A Helical Minibinder for a Lon N-terminal Domain

An arginine on a short loop between two helices was the landmark of this site on a Lon N-terminal domain-containing protein from Chloroflexota. An alanine and an aspartate flanked it, two serines followed, and the neighboring helices displayed valine, isoleucine and leucine among polar side chains. Every structure and binding outcome described here was computed, and none was measured.

Target sequence: MVKIGEVIQSSSMDFVSEGYDLKKPPAIGSFVSAGQNEPYIIGIVQNVRVEPFDVTRPVLARGQDMANESDVFNQNPQLMDLLTVRFDCITVGTKLSTHIFEGYSTLPPMIHSFVYPTKLDILLEFVRSLNFIKTVLNTRTSDPDLLLIACVREIYSVLEGEEGQILAQSLKQKLVSELARDSSRLIKILQYLGD

Starting binder sequence: GSFDRFFDSDEKLRKIRNIIKSLASLIIKDTDNLDENYELFKDLKDSAEKELENTDGDDPDEKKVLEVLIEMAEEGMEELEEKRKQ

Folding the sequences together gives this model.
């Protein structure tokens, strides 16, 4: 696995990673892991920000007289060096040995821990309980329902074969179970997911 | 305008009816949990009825969606009762 960033802010409930590639941040709803070695802190990307490294040097518009967006960067190559990408992650679990512990971590990931896309085998093991659904729905973000939809789409994109079909059906069944008493919210989420 | 709203409403209702039908089919396919799934239909019905009571009537499309959901939940409960007899 190739590291995609490193932790620059950390708590037991969430962490912020600075990304290594400005052009390839993880998608919202992606599962990521903090730590080169166990325990791995599992997070969900809830937000991605492109911003200057130095908050005292605001980004200024430079392209009014340029016909092509690429000319802004070609004529000002230093601009890429002034920007970074940061992604905000909610902590949803910890992988240690043969176990996955769900919820907030006992210890936050260390500052400067490397962040990786969560390995497929760990991702599938983590999501099999389906408890992340309730966790995401209760997150204090501006739109937890859209975050959940993004997570489910990311999971669907890696599901394969009959085992994948069973997990996809289980995901829908868990959505019904969690939202049966909030039928409007359930219908809205299912509309965004399609069929 | 109102012409656009009329067409959007009909298409929206058809899509929602299909989603509700797919949802009901998913619940009914799980034959290992008949009692639990009956309660899911009951919860869906009760939730939709409660929201229907709280609707002030300004959105007739929302009212229709809630009525469709109640109807399908009732049909789902009836179908699960029939499966119990078999």
């Amino acid at each position: 696995m190739v590291k995609i960033g490193e932790v620059i802010q950390s708590s037991s409930m969430d962490f912020v990673s600075e990304g290594y590639d400005l052009k390839k941040p993880p998608a919202i709803g992606s599962f990521v892991s903090a730590g080169q070695n166990e325990p791995y802190i599992i997070g969900i990307v809830q937000n991605v920000r492109v911003e200057p490294f130095d908050v005292t040097r605001p980004v200024l518009a430079r392209g009014q007289d340029m016909a092509n967006e690429s000319d802004v960067f070609n004529q000002n190559p230093q601009l890429m060096d002034l920007l970074t990408v940061r992604f905000d992650c909610i902590t949803v679990g910890t992988k240690l040995s043969t176990h996955i512990f769900e919820g907030y971590s006992t210890l936050p990931p260390m500052i400067h821990s490397f962040v990786y896309p969560t390995k497929l085998d760990i991702l599938l093991e983590f999501v099999r309980s389906l408890n992340f659904i309730k966790t995401v729905l209760n997150t204090r973000t501006s739109d937890p329902d859209l975050l959940l939809i993004a997570c489910v789409r990311e999971i669907y994109s890696v599901l394969e074969g009959e085992e994948g079909q069973i997990l996809a059906q289980s995901l829908k069944q868990k959505l019904v179970s969690e939202l049966a008493r909030d039928s409007s919210r359930l219908i809205k989420i299912l509309q965004y997911l399609g069929d | 305008g109102s012409f656009d709203r009329f067409f959007d409403s009909d298409e929206k209702l058809r899509k929602i009816r299909n989603i509700i039908k797919s949802l009901a089919s998913l619940i009914i396919k799980d034959t290992d949990n008949l009692d639990e799934n009956y309660e899911l239909f009951k919860d869906l019905k009760d939730s939709a009825e409660k929201e229907l009571e709280n609707t002030d009537g300004d959105d007739p499309d929302e009212k229709k969606v809630l009525e469709v959901l109640i109807e399908m939940a009732e049909e789902g409960m009836e179908e699960l009762e029939e499966k119990r007899k078999q």

In the starting model, the binder's first helix laid I16, I19, I20, L23 and L26 across the two target helices. Its second helix ran past the loop, where D43 formed a salt bridge with that arginine, target R181. Each design was made from the best one so far, the incumbent, and compared with it.

The first design carried L69→K in the binder's third helix, where the leucine had rested against target S183. The substitution was predicted to be severely damaging, and no reliable bound arrangement emerged. A charge probably fared poorly at a partly buried position, where lysine would have to shed water.

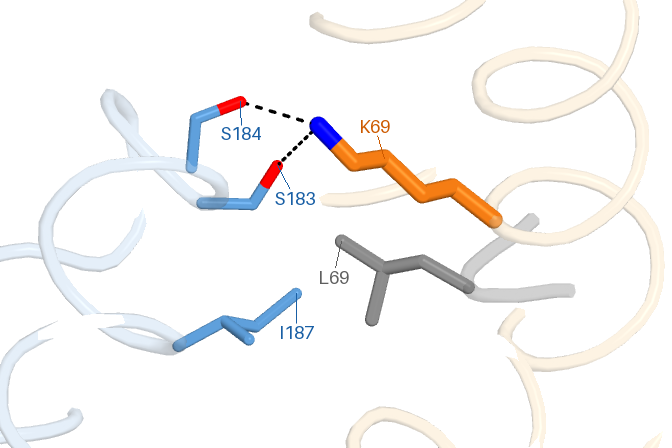
Binder L69→K beside target S183, S184 and I187, with the old side chain gray, the new one orange and target residues blue. These views use one predicted model apiece and draw its polar contacts as dashes; the description keeps to bonds found in a majority of the models.

I16→V/E51→R altered an isoleucine that touched target Q191 and a glutamate that lay against target S184, near the like charge of D182. Computed binding was essentially unchanged, and the starting design remained the incumbent. V16 still met Q191, while R51 only grazed S184, and binder S47 moved a hydrogen bond from the backbone of target R181 to that of A180. Any benefit from removing the repulsion may have been offset by lost packing.

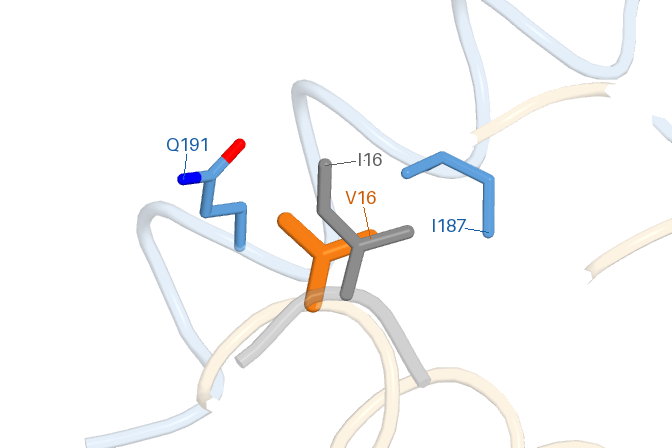
Binder I16→V with target I187 and Q191.

L40→E/L44→K put charges in the second helix, where L40 had brushed target V176, S177 and A180, and L44 had sat against A180. The pair was computed to be strongly unfavorable, leaving the binder's placement uncertain. This largely nonpolar patch probably offered little compensation for burying charges, though neither substitution was tested alone.

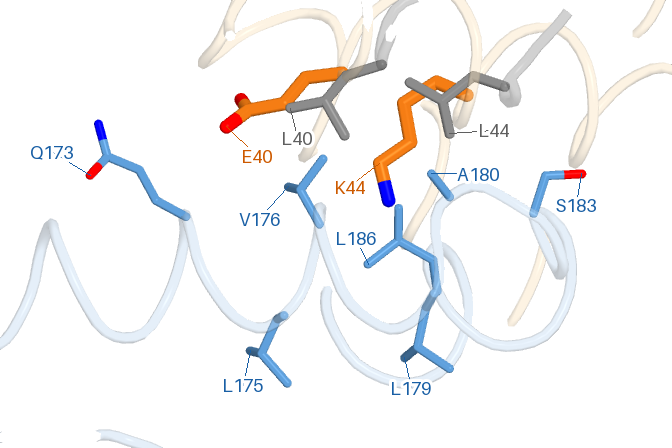
Binder L40→E/L44→K, laid onto the incumbent's pose, near target V176, L179 and A180.

I20→T/S47→W/A48→Y changed three contacts. Binder I20 had packed against target I187, and A48 had just reached S183. Binder S47 had hydrogen-bonded to the backbone of target R181 and S183 and to the S183 side chain. Computed binding went down sharply, and the complex could not be modelled with confidence. Two aromatic rings may have crowded the loop, although losing the serine's bonds or the isoleucine's packing could also have mattered.

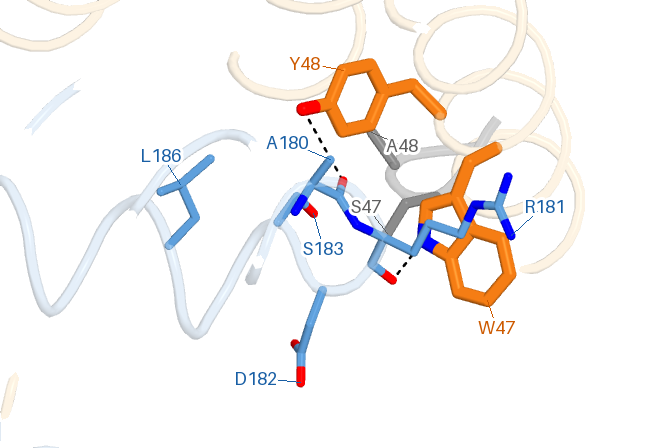
Binder S47→W/A48→Y beside target A180, R181, D182 and S183.

A48→R replaced only the alanine that lightly touched target S183. It was predicted to be highly damaging, with no dependable binding geometry. The position probably lacked room for a long, charged side chain.

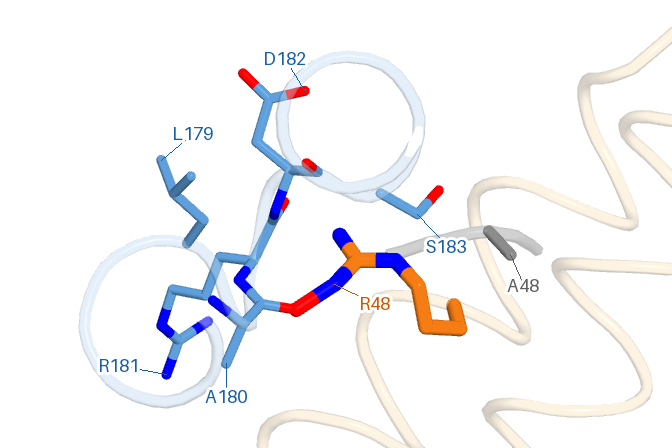
Binder A48→R with target L179 through S183.

L23→V/L44→Y/E51→D changed binder residues that had packed against target V176, A180 and S184, respectively. The combination was computed to be very unfavorable and gave no trustworthy contacts to inspect. Valine may have fallen short, or tyrosine may have been too bulky, but the effects could not be separated.

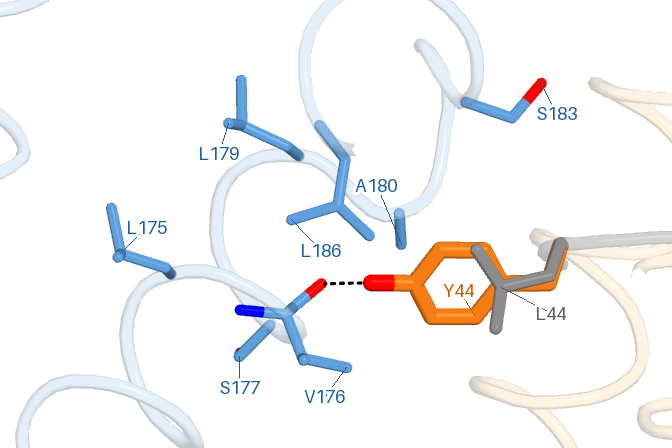
Binder L44→Y near target V176, L179, A180 and S183.

G1→S/F7→P changed the binder's N-terminal loop, where neither residue had made lasting contact with the target. Computed binding went up, and this design became the incumbent. The new residues did not engage the target either, so the contacts did not explain the gain.

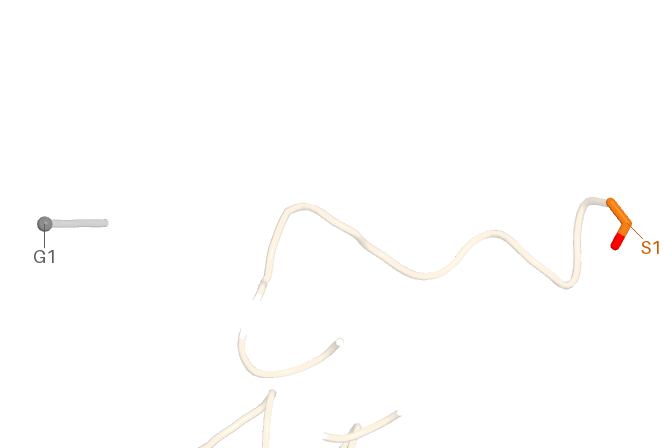
Binder G1→S, with the old binder laid onto the new pose and no target residue close enough to draw.

K15→S/S47→I/L66→Y replaced a lysine without a regular target partner, the serine bonded to target R181 and S183, and a leucine that skimmed S183. Computed binding went down steeply, and no convincing complex was obtained. Isoleucine had no hydroxyl to continue the serine's hydrogen bonds, a plausible cause, though the other substitutions may have contributed.

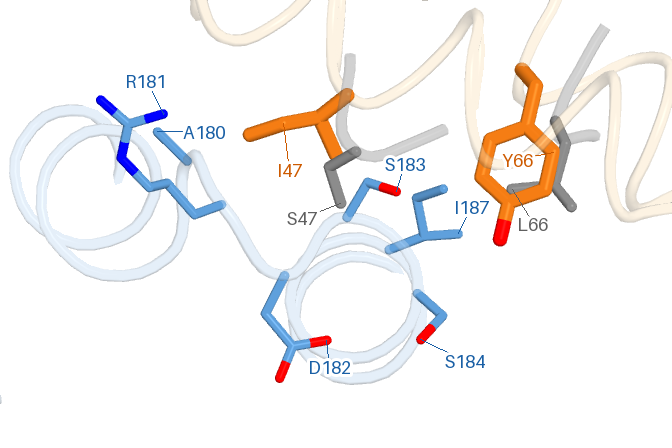
Binder S47→I/L66→Y near target R181, D182, S183 and S184.

L66→F changed only that third-helix leucine at the edge of target S183. It was predicted to be advantageous and was carried forward. F66 packed against both S183 and S184, while binder L69 gave up its contact with S183. The broad ring apparently covered the start of this target helix better than leucine had. The earlier tyrosine design may have suffered from its extra hydroxyl or from its accompanying substitutions.

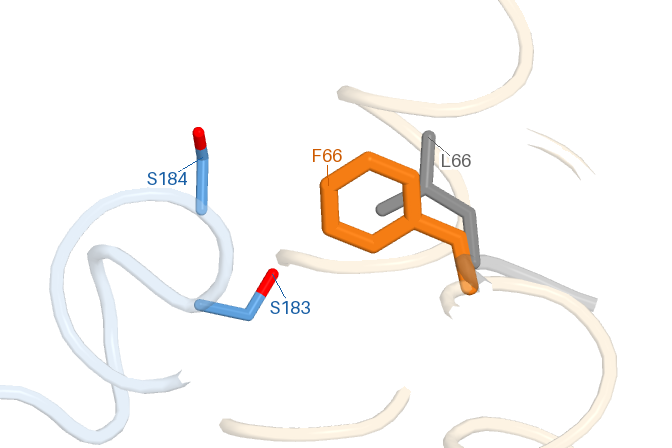
Binder L66→F with target S183 and S184.

K50→R exchanged a second-helix lysine that had no persistent target contact. It was predicted to be tolerated, without clear gain, and was not retained. R50 formed a hydrogen bond to the backbone of target R181, but an exposed bond competing with water may have been worth little.

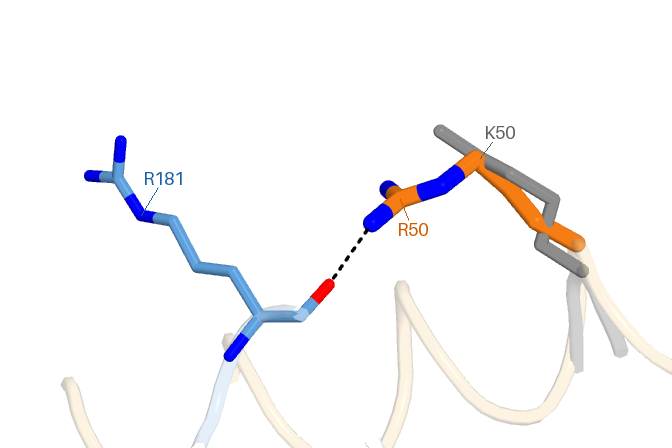
Binder K50→R with target R181.

In I20→H/L26→M/L44→I, the old I20 by then only grazed target I187, L26 lay against Q169 and Q173, and L44 against A180. The design was computed to be markedly unfavorable. Yet H20 still brushed I187, M26 added target K172, and I44 kept A180 while gaining a backbone-to-backbone hydrogen bond with it. These contacts did not account for the loss. A polar histidine in nonpolar surroundings was one possible cost.

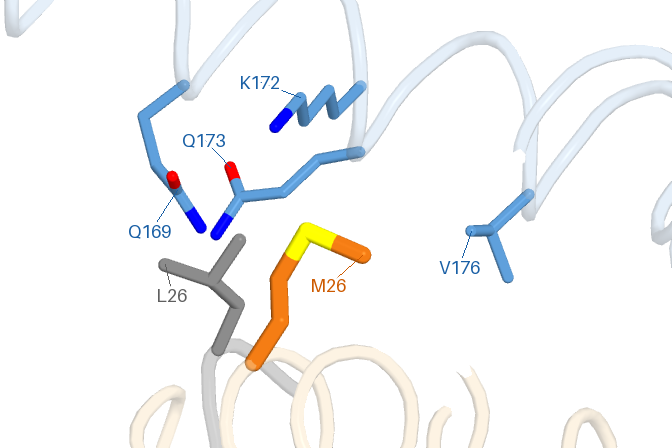
Binder L26→M with target Q169, K172, Q173 and V176.

L23→I/I27→M/L40→T reshaped the surface facing target V176, which L23 and I27 had packed against and L40 had lightly touched. It was computed to be favorable and became the incumbent. I23 reached target K172, Q173, V176 and L190, M27 lay against Q173, and T40 settled onto V176. Binder I16 also gained target I187, and I19 gained G194 and D195. Together the substitutions seemed to seat the first helix more closely, although none could be credited alone.

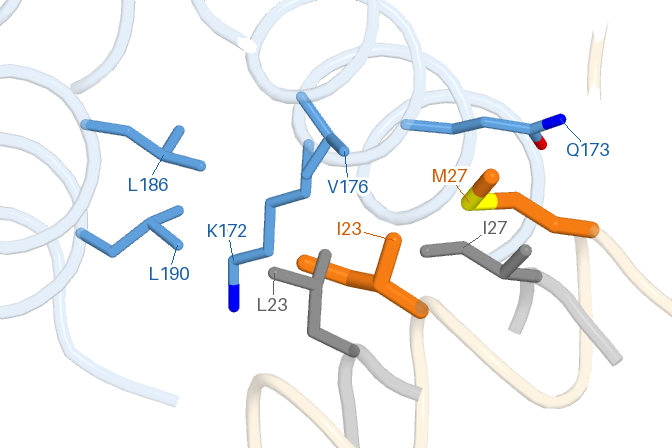
Binder L23→I/I27→M with target K172, Q173, V176, L186 and L190.

K12→S/E51→D shortened a lysine with no steady partner and the glutamate lying against target S184. Computed binding stayed about level, so the incumbent stood. S12 remained unengaged, while D51 hydrogen-bonded to target S183 and the S184 backbone, still close to the negative D182. Binder S47 lost its bonds to the R181 backbone and S183 side chain and gained one to the A180 backbone, suggesting an even trade.

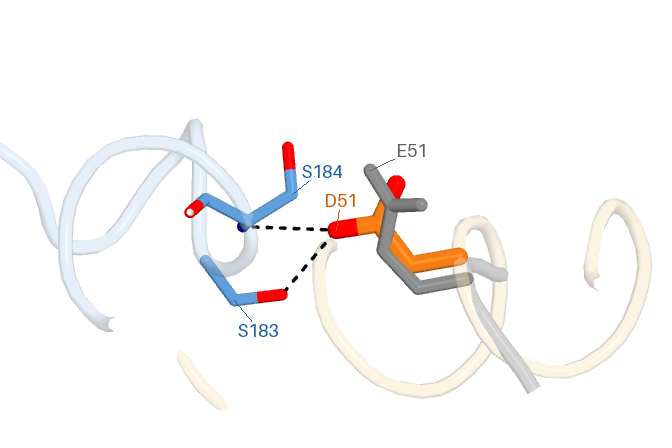
Binder E51→D with target S183 and S184.

M27→Q/L44→H/A48→L replaced a methionine touching target Q173, a leucine now spanning V176 and A180, and an alanine whose backbone now hydrogen-bonded to S183. The design was predicted to be severely damaging, and its binding mode was unresolved. Added polarity at positions 27 and 44, or added bulk at 48, could have been responsible.

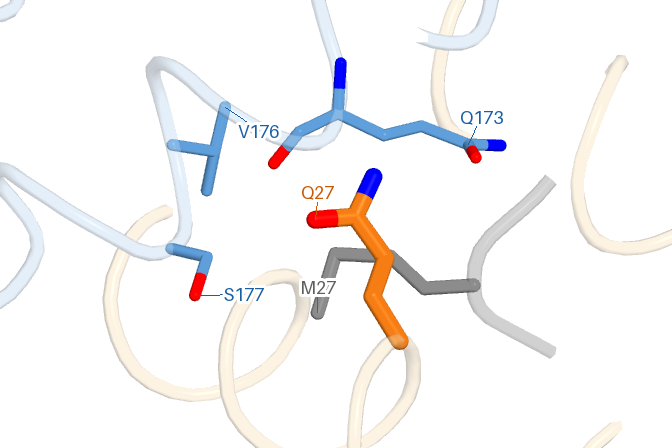
Binder M27→Q with target Q173, V176 and S177.

S22→E/E62→L changed residues in the first and third helices, neither in sustained contact with the target. The pair was predicted to be tolerated but neutral, and was not kept. E22 formed a salt bridge with target K172, L62 stayed unengaged, and binder E51 gained a hydrogen bond to S184. The new polar contacts may only have repaid the cost of displacing water.

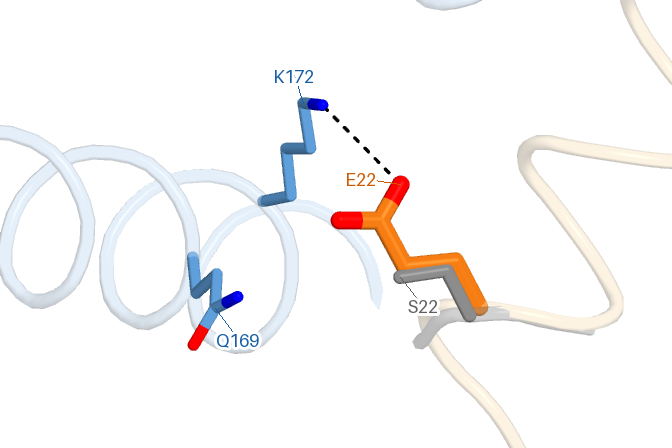
Binder S22→E with target Q169 and K172.

The best design overall combined G1→S/F7→P, L66→F and L23→I/I27→M/L40→T. Its computed binding was far above that of the start, and its interface was modelled with confidence.

Final binder sequence: SSFDRFPDSDEKLRKIRNIIKSIASLMIKDTDNLDENYETFKDLKDSAEKELENTDGDDPDEKKVFEVLIEMAEEGMEELEEKRKQ

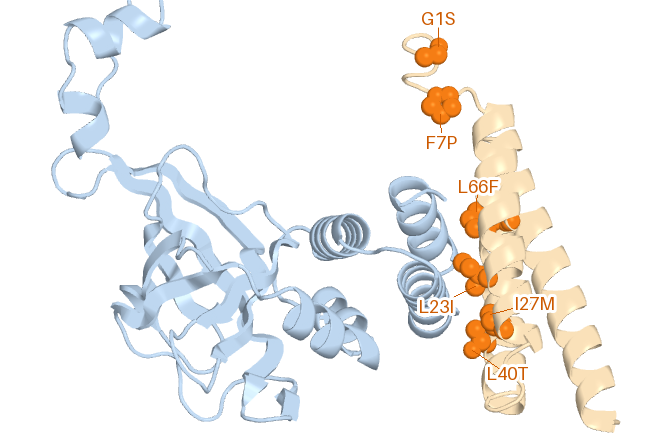
The final complex, with the target pale blue, the binder pale orange and side chains that differ from the start as orange spheres.

The predictions favored a mostly nonpolar binder face around a small polar anchor. In the first helix, I16, I19 and I23 covered the target's V176, I187 and L190, while L26 and M27 met Q169 and Q173. Compact T40 and aliphatic L44 suited the patch around target V176 and A180. In the third helix, aromatic F66 covered the two serines, and V65 and L69 met I187. At the loop, the best design kept acidic D43 against target R181, a small hydrogen-bonding serine at 47 and an alanine at 48.

The predictions disfavored lysine at binder position 69 and arginine at 48. Less directly, because the evidence came from combined substitutions, they argued against bulk at 47 or 48, polar residues at 20 and replacement of L44. Extra hydrogen bonds or a salt bridge at the rim brought no clear computed gain, whereas the interface changes that were kept improved packing.